The binder covers an arginine-rich surface of a DUF6972 domain-containing protein from Cyanophyceae, spanning helices, strands and the loops beside them. It is an antibody Fv, with its heavy chain (HC) and light chain (LC) each numbered sequentially. All structures here are computed rather than measured, as is every verdict on whether binding rises, falls or holds.

Target sequence: MSLENLARNDQRYIDRHLRGTQQMQRELSRTGSADVFVDEAMLRWVEQKLLQNVIFTGRVRGADQYGYLFNDVIGYRIDLKGSEIPLCYGELKIKDGRYHAIPRTKASY

Starting design, the first baseline: VH: QVQLKESGPGLVAPSQSLSITCTVSGFSLTSHVVNWIRQPPGKGLEWLGMIVVAGGTTYNSALKSRLSITKDNSKSQVFLKMNSLQTDDTARYYCAREANDDFAREAFDYWGQGTLVTVSA VL: DIQMTQTTSSLSASLGDRVTISCRASHDIDGALNWYQQKPDGTLKLLIYYASSLDSGVPSRFSGSGSGTDYSLTISNLEQEDVATYFCQQFHTWTLTFGGGTKLEIK

In silico complex, binder last:
Amino acid sequence: MSLENLARNDQRYIDRHLRGTQQMQRELSRTGSADVFVDEAMLRWVEQKLLQNVIFTGRVRGADQYGYLFNDVIGYRIDLKGSEIPLCYGELKIKDGRYHAIPRTKASY
Amino acid sequence: QVQLKESGPGLVAPSQSLSITCTVSGFSLTSHVVNWIRQPPGKGLEWLGMIVVAGGTTYNSALKSRLSITKDNSKSQVFLKMNSLQTDDTARYYCAREANDDFAREAFDYWGQGTLVTVSA
Amino acid sequence: DIQMTQTTSSLSASLGDRVTISCRASHDIDGALNWYQQKPDGTLKLLIYYASSLDSGVPSRFSGSGSGTDYSLTISNLEQEDVATYFCQQFHTWTLTFGGGTKLEIK
């Protein structure tokens, strides 16, 4: 798939990874944790870096995955108690010509 | 091989309690939400409730007072209990796994075969 | 709670036809809708998640569309194996609800 013709995914997928959104709160309640970028500016910057510097890491449920380990904290994993663990790995998921970025500790499978 | 299998009593008298066990394999209850769904004979699907990864539960609001969902992660088992059974609780009872990837989250990607429970005097 | 309505409970069509099954929500669900297939033997399978995304391994003749309160499942070039009951299910709220189902038969 060419990365040149991609559009951002639906806002629901993006909001899940932004602090304070309804989608983030729903994720936290359902799974016990939420992975969020430090802010929207970081999310946007990570998206652009991943689109420019793609390292394919796999295909999960029909979505292509690309990842990159950043030198700085890009986000946090928040648990139900409010504890936060720093995240430095950025993952781009692509399906049906659409992409969104996720902060993680390592590549997902 | 992801599998879910329901095991229940078959026949239950009115006013009694139902207990059904969902035994899972090929995935961990520490990574996936499990839902319970029922289907009365010849009718549609009715969501009963779910148990999330950390053990919290949410129930169908019309049935909440009669339902309890628990699990034992080490035994790979999810339990459904329903009190005060009536004949209209006759149904096939399913357990289903939610996908845990970022795209298909909250979709039921694997279902058990279901177990028939008949409530009859 | 959000009510999901599939007004057509039963539908007959011929092999090769294009079939559309409708699903309507009582409130805007912002695309938070899945479609399931239940074969005559009772087995259930995810077809489409999030209104329009095909699950892995589902034939491309299946498609989903819609927004707001109105959603549809389309089967192009109907095949014998598509004889089943099709259910929509919303996940916009914490309490999940299904449509009543649409049974598809081949004439």
């Amino acid at each position: 798939m060419s990365l040149e013709n991609l559009a951002r995914n639906d806002q629901r997928y993006i909001d899940r990874h932004l602090r304070g959104t309804q989608q983030m709160q729903r994720e936290l309640s359902r799974t016990g944790s939420a992975d969020v970028f430090v802010d929207e500016a970081m999310l946007r910057w990570v998206e652009q870096k991943l689109l420019q510097n793609v390292i394919f890491t796999g295909r999960v449920r029909g979505a292509d995955q690309y990842g990159y380990l950043f030198n700085d904290v890009i986000g946090y994993r928040i648990d139900l108690k409010g504890s936060e663990i720093p995240l430095c790995y950025g993952e781009l998921k692509i399906k049906d010509g659409r992409y969104h970025a996720i902060p993680r500790t390592k590549a997902s499978y | 091989q992801v599998q879910l299998k329901e095991s229940g009593p078959g026949l239950v008298a009115p006013s009694q309690s139902l207990s059904i066990t969902c035994t899972v394999s090929g995935f961990s209850l520490t990574s996936h939400v499990v839902n319970w769904i029922r289907q009365p004979p010849g009718k549609g699907l009715e969501w009963l409730g779910m148990i999330v990864v950390a053990g919290g539960t949410t129930y169908n609001s019309a049935l909440k007072s009669r339902l309890s969902i628990t699990k034992d992660n080490s035994k790979s088992q999810v339990f459904l209990k329903m009190n005060s059974l009536q004949t209209d609780d006759t149904a096939r009872y399913y357990c289903a796994r939610e996908a845990n990837d970022d795209f298909a989250r909250e979709a039921f990607d694997y279902w058990g075969q279901g177990t028939l429970v008949t409530v009859s005097a | 709670d959000i009510q999901m309505t599939q007004t057509t409970s039963s539908l007959s069509a011929s092999l090769g036809d294009r079939v559309t099954i409708s699903c309507r929500a009582s409130h805007d669900i912002d695309g938070a809708l899945n479609w399931y297939q239940q074969k005559p033997d009772g087995t259930l399978k995810l077809l489409i998640y999030y209104a329009s995304s095909l699950d892995s391994g589902v034939p491309s003749r299946f498609s989903g569309s819609g927004s707001g309160t109105d959603y549809s499942l389309t089967i192009s070039n109907l095949e014998q194996e598509d004889v089943a009951t099709y259910f929509c299910q919303q996940f916009h709220t914490w309490t999940l609800t299904f449509g009543g189902g649409t049974k598809l038969e081949i004439k």

Is complex formation favoured or disfavoured by changing HC valine 53 to tyrosine? Disfavoured, in the prediction. In CDR-H2, Val53 rests against target Thr31, whereas the mutant cannot be placed reliably on the target. The large ring may fit poorly where a compact side chain sits, and valine stays.

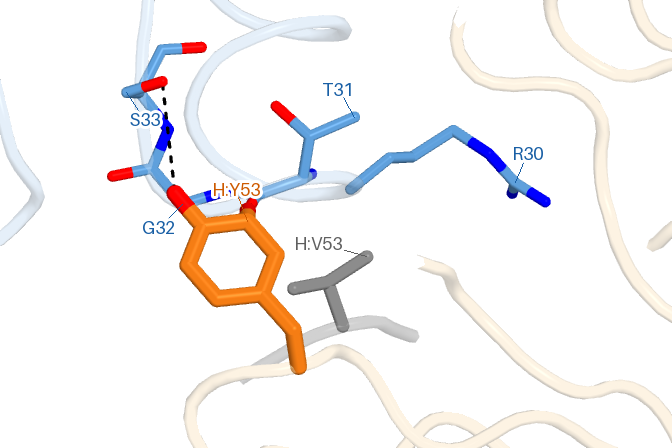
HC valine 53 to tyrosine beside target Arg30, Thr31, Gly32 and Ser33, with the old side chain gray, the new one orange and target residues blue. The close-ups each come from a single predicted structure, whose polar contacts are dashed; only those that persist from model to model count as bonds in the text.

Does the HC aspartate 101 to arginine mutant bind the target better or worse than the baseline? Worse; predicted binding drops. This CDR-H3 aspartate lies against target Arg61 and forms a salt bridge with it. The mutant's pose is uncertain, but exchanging an attractive pair for two positive charges is a likely cause. Aspartate is kept.

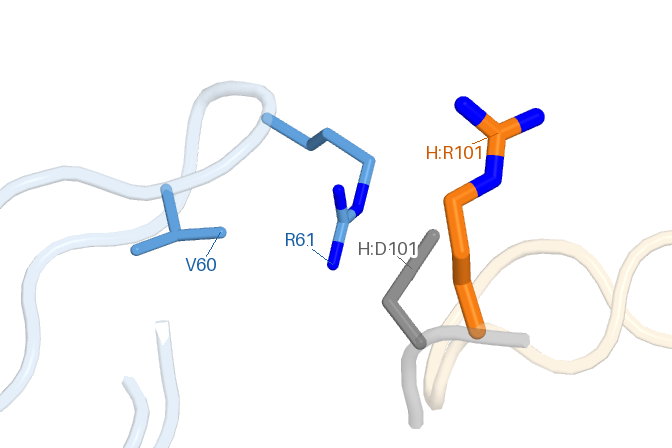
HC aspartate 101 to arginine, with target Val60 and Arg61.

What does HC alanine 54 to glycine do to binding? It enhances predicted binding, and this mutant becomes the baseline. Ala54 in CDR-H2 only grazes target Leu80, and glycine makes no lasting contact. Elsewhere, HC Val33 now meets target Arg30, and HC Arg105 lies against target Arg16 despite their like charges. Glycine's backbone freedom may let the loops settle differently, an indirect benefit.

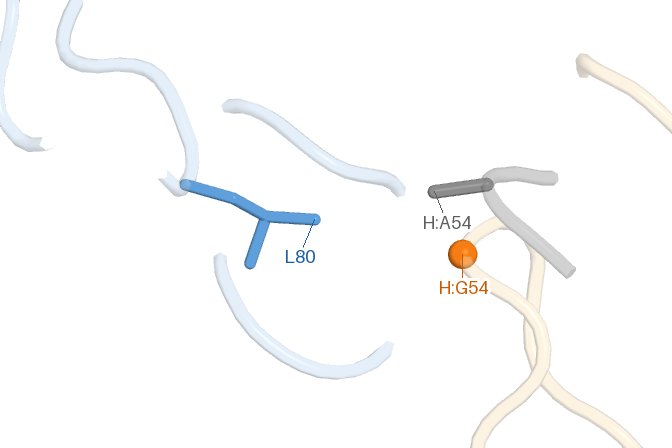
HC alanine 54 to glycine, with target Leu80.

Weaker or stronger: the binder with HC phenylalanine 103 to lysine and HC alanine 104 to isoleucine? Much weaker, as modelled, so neither is kept. In CDR-H3, Phe103 nestles among target Tyr13, Ala63, Lys93, Lys95 and His100, while Ala104 touches target Arg61. No dependable pose emerges for the mutant. A lysine beside two target lysines is plausibly repelled, but crowding by isoleucine could also contribute.

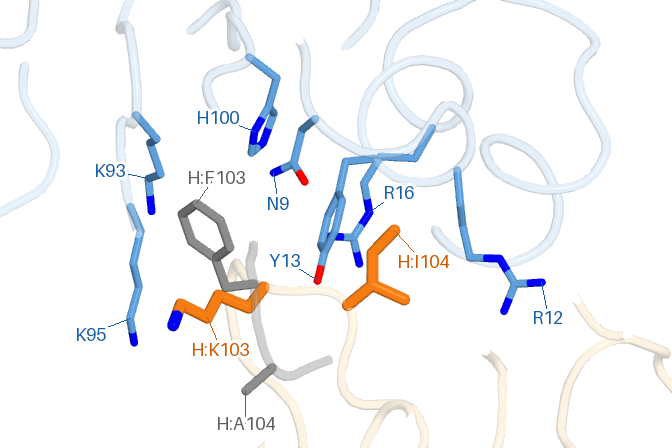
HC phenylalanine 103 to lysine and alanine 104 to isoleucine, with target residues including Tyr13, Lys93, Lys95 and His100.

Does the HC glutamate 98 to glycine mutant bind more tightly than the baseline? No, it is predicted to bind far less tightly and is dropped. Glu98 in CDR-H3 forms a salt bridge with target Arg30. Glycine removes that charge and may loosen the loop, though the mutant's placement is too uncertain to show this.

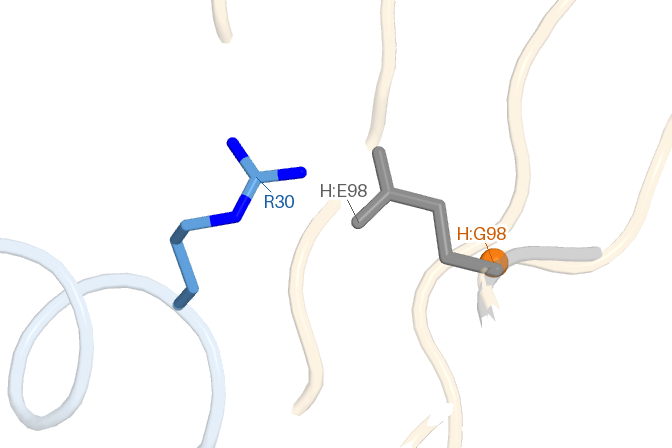
HC glutamate 98 to glycine, overlaid on the earlier design's pose, with target Arg30.

Do HC glycine 54 to methionine and LC tryptophan 94 to leucine together favour or disfavour the complex? They strongly disfavour it in the model, and the baseline stands. HC Gly54 has no stable contact, but LC Trp94 in CDR-L3 spreads across target Arg26, Ser29 and Arg30. The mutant has no trustworthy pose. Losing a broad ring suited to lying against arginines is a plausible cause, although the methionine may share the blame.

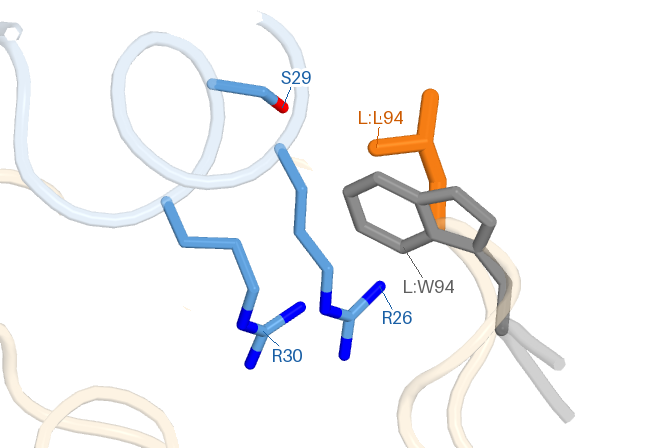
LC tryptophan 94 to leucine, with target Arg26, Ser29 and Arg30.

Would the HC aspartate 109 to asparagine mutant bind better or worse? Far worse, by prediction, so aspartate remains. Asp109 in CDR-H3 is another salt-bridge partner of target Arg61. Asparagine is similar in size but neutral, which points to charge mattering in this baseline, though the new contacts cannot be read reliably.

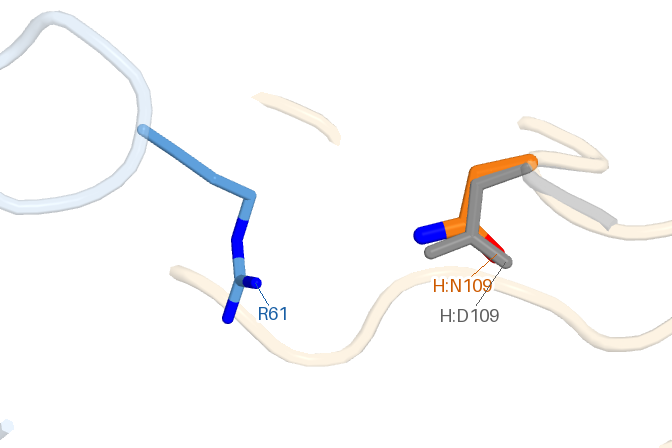
HC aspartate 109 to asparagine, with target Arg61.

What is the consequence of LC glycine 31 to histidine? Predicted binding is essentially unaltered, and the replacement is not adopted. Gly31 in CDR-L1 brushes target Arg12, while histidine finds no steady partner. LC Tyr50 gains contact with target Asp10, without evident benefit.

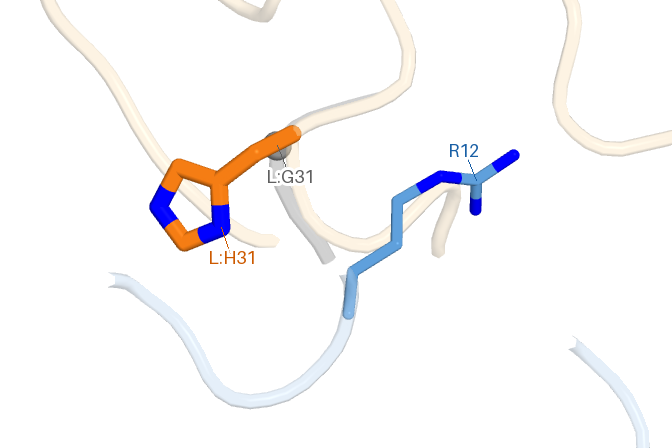
LC glycine 31 to histidine, with target Arg12.

Is binding weaker or stronger with HC arginine 105 to phenylalanine and LC leucine 96 to histidine? Much stronger, as computed, and both enter the baseline. HC Arg105 in CDR-H3 forms a salt bridge with target Glu27 but also presses against the like-charged target Arg16. Phenylalanine gives up the bridge and lies against target Arg12, Tyr13 and Arg16, plausibly trading repulsion for aromatic packing.

In CDR-L3, Leu96 has no regular target contact, and His96 only skims target Arg26 and Arg30. LC His92 gains a backbone hydrogen bond to target Arg26, while HC Asp102 loses one to target Arg16 and gains packing against target His17. The phenylalanine offers the more obvious explanation, but neither replacement is tested alone.

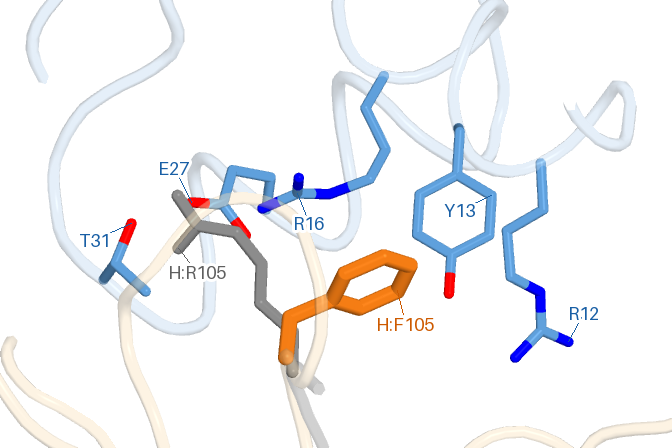
HC arginine 105 to phenylalanine, with target Arg12, Tyr13, Arg16, Glu27 and Thr31.

Does pairing HC aspartate 109 to asparagine with LC alanine 32 to valine tighten binding? No, it is expected to be about as tight, and neither is kept. HC Asn109 loses the salt bridge and scarcely reaches target Arg61, while LC position 32 in CDR-L1 grazes target Arg12 either way. Among other shifts, HC Asp102 switches its salt bridge from target Arg16 to Lys93, and HC Ala99 gains a backbone hydrogen bond to target Arg30. The previously costly asparagine is tolerated here, perhaps because of the newer baseline or the valine.

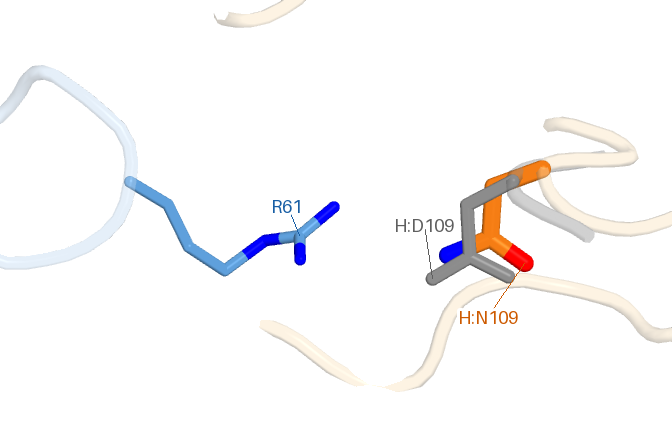
HC aspartate 109 to asparagine, shown beside target Arg61.

Is complex formation favoured or disfavoured by LC leucine 54 to glycine? Neither; the prediction hardly moves, and leucine stays. This CDR-L2 position makes a backbone hydrogen bond to target Lys95 before and after, suggesting that its side chain adds little.

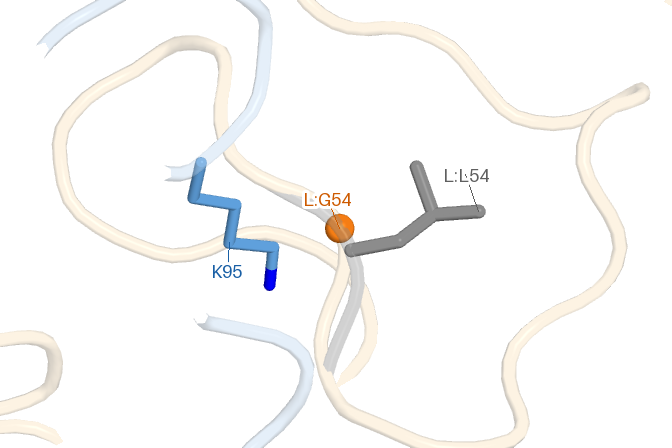
LC leucine 54 to glycine, with target Lys95.

Is binding better or worse after HC aspartate 102 to arginine? Far worse; predicted binding falls steeply, and aspartate is retained. Asp102 in CDR-H3 forms a salt bridge with target Arg16, hydrogen-bonds to target His17 and His100, and touches target Lys93 and Ile102. The mutant cannot be positioned with confidence. A long, positive side chain probably suits neither the space nor the charge here.

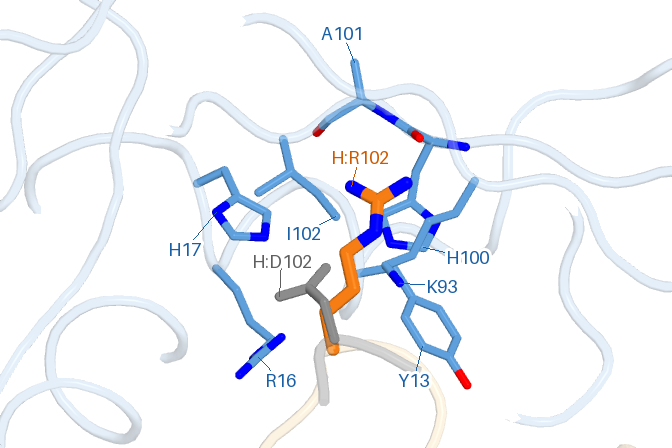
HC aspartate 102 to arginine, overlaid on the earlier design's pose, with target residues including Arg16, His17, Lys93 and His100.

How does HC threonine 30 to serine affect binding? Computed binding is about the same, and the baseline is unchanged. Neither residue at this CDR-H1 position keeps contact with the target, so losing a methyl group would be expected to matter little.

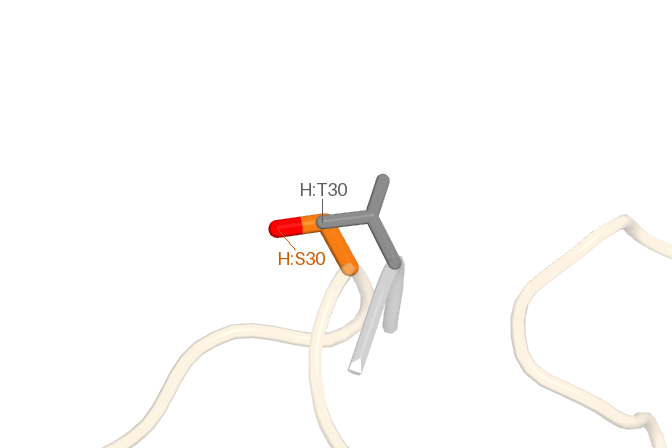
HC threonine 30 to serine, with no target residue near enough to draw.

Weaker or stronger: the binder with HC phenylalanine 103 to leucine? Stronger, in the prediction, and leucine joins the baseline. It preserves the backbone hydrogen bond to target Tyr13 and the packing against target Ala63 and Lys93, but touches target Val60 and Arg61 in place of Lys95 and His100. HC Asp102 loses a hydrogen bond to target His100. The branched, nonpolar side chain may fit the patch around target Val60 and Ala63 well enough to outweigh that loss.

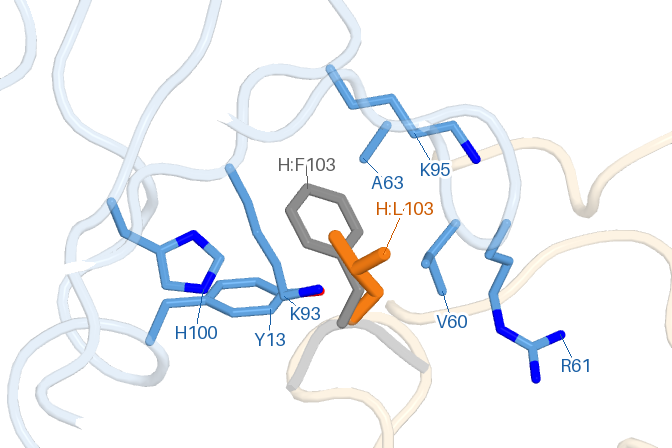
HC phenylalanine 103 to leucine, with target residues including Tyr13, Val60, Arg61, Ala63 and Lys93.

Does the mutant with HC leucine 103 to serine and HC aspartate 109 to asparagine bind more tightly? No, far less tightly as modelled, and it is set aside. Serine keeps the backbone hydrogen bond to target Tyr13 but none of leucine's packing. HC Asn109 and LC Tyr49 both lose hold of target Arg61. Lost nonpolar contact probably matters, but the asparagine has been costly on its own, so serine cannot take all the blame.

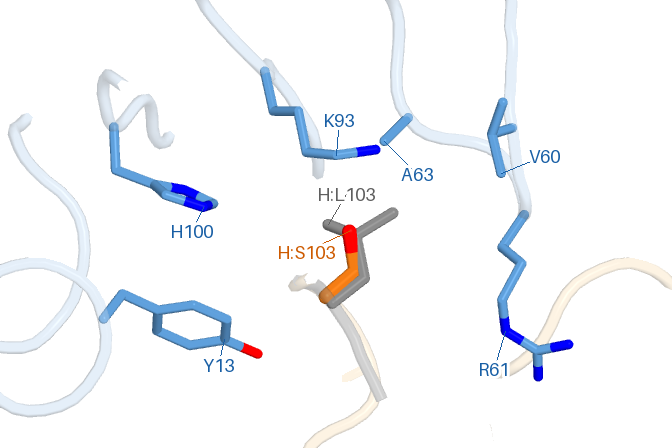
HC leucine 103 to serine, with target residues including Tyr13, Val60, Arg61, Ala63 and Lys93.

Is the complex favoured or disfavoured by HC alanine 99 to isoleucine with HC glutamate 106 to proline? Strongly disfavoured, by prediction, so neither CDR-H3 replacement is kept. Isoleucine rests against target Arg61, which alanine hardly reaches. Proline, however, gives up glutamate's salt bridges to target Arg26 and Arg30 and only brushes the latter. HC Ala104 also comes away from target Arg61, and LC Trp94 from target Arg30. Lost charge and a constrained backbone are likely causes, though isoleucine's share is unknown.

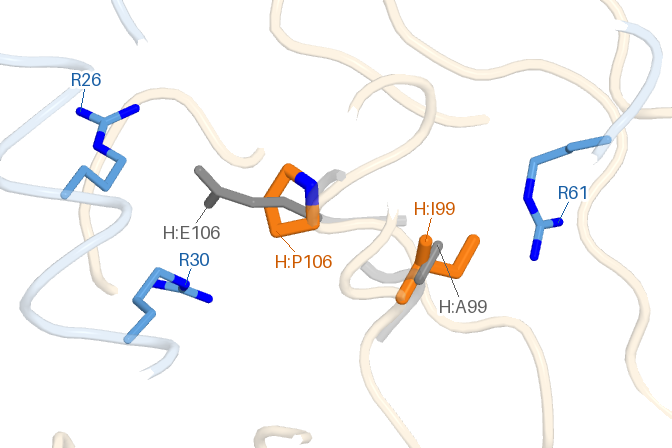
HC glutamate 106 to proline and alanine 99 to isoleucine, with target Arg26, Arg30 and Arg61.

Would HC phenylalanine 105 to histidine with LC aspartate 55 to leucine give better or worse binding? Much worse, as computed, and both are discarded. Histidine still touches target Arg16 and adds a hydrogen bond to target Glu27, but loses the packing against target Arg12 and Tyr13. In CDR-L2, leucine removes a salt bridge to target Arg61 and finds no lasting contact. HC Leu103 also slips off target Arg61 and Ala63. Either replacement, or both, could account for the drop.

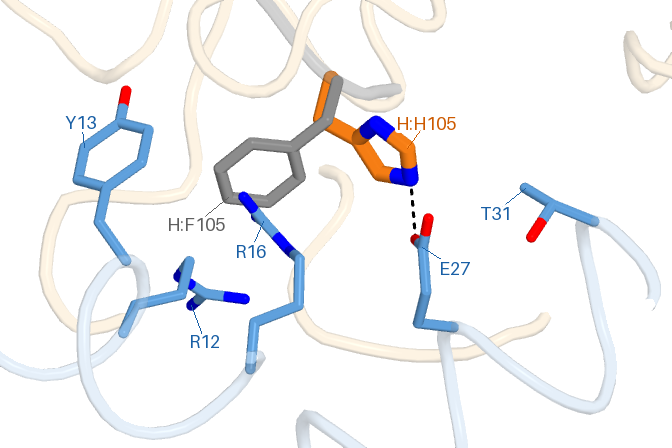
HC phenylalanine 105 to histidine, with target Arg12, Tyr13, Arg16, Glu27 and Thr31.

The best design overall carries HC alanine 54 to glycine, HC phenylalanine 103 to leucine, HC arginine 105 to phenylalanine and LC leucine 96 to histidine. It is predicted to bind far better than the starting design, and its interface is modelled with confidence.

Final design: VH: QVQLKESGPGLVAPSQSLSITCTVSGFSLTSHVVNWIRQPPGKGLEWLGMIVVGGGTTYNSALKSRLSITKDNSKSQVFLKMNSLQTDDTARYYCAREANDDLAFEAFDYWGQGTLVTVSA VL: DIQMTQTTSSLSASLGDRVTISCRASHDIDGALNWYQQKPDGTLKLLIYYASSLDSGVPSRFSGSGSGTDYSLTISNLEQEDVATYFCQQFHTWTHTFGGGTKLEIK

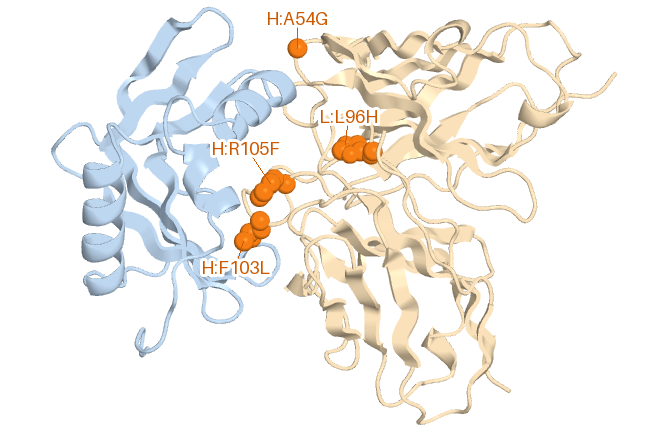
The whole final complex, with the target pale blue, the binder pale orange and side chains that differ from the start as orange spheres.

Against this target, the predictions favour acidic side chains facing the arginines, mostly from CDR-H3. HC Glu98 and Glu106 pair with target Arg30, the latter also with target Arg26, and HC Asp102 pairs with target Arg16. HC Asp101, HC Asp109 and LC Asp55 surround target Arg61, although the need for HC Asp109 depends on the rest of the design.

Between these charges, the predictions favour nonpolar packing, with leucine preferred to phenylalanine at HC 103 and valine to tyrosine at HC 53. Glycine does better than alanine at HC 54. Phenylalanine at HC 105, alongside LC His96, and tryptophan at LC 94 also appear favoured, though the evidence for these, as for HC Glu106 and LC Asp55, comes from paired replacements. The changes tried at HC 30, LC 31 and LC 54 offer little. The predictions argue against adding positive charge near the target's arginines and lysines, stripping away paired acids, or putting polar side chains at HC 103 and 105.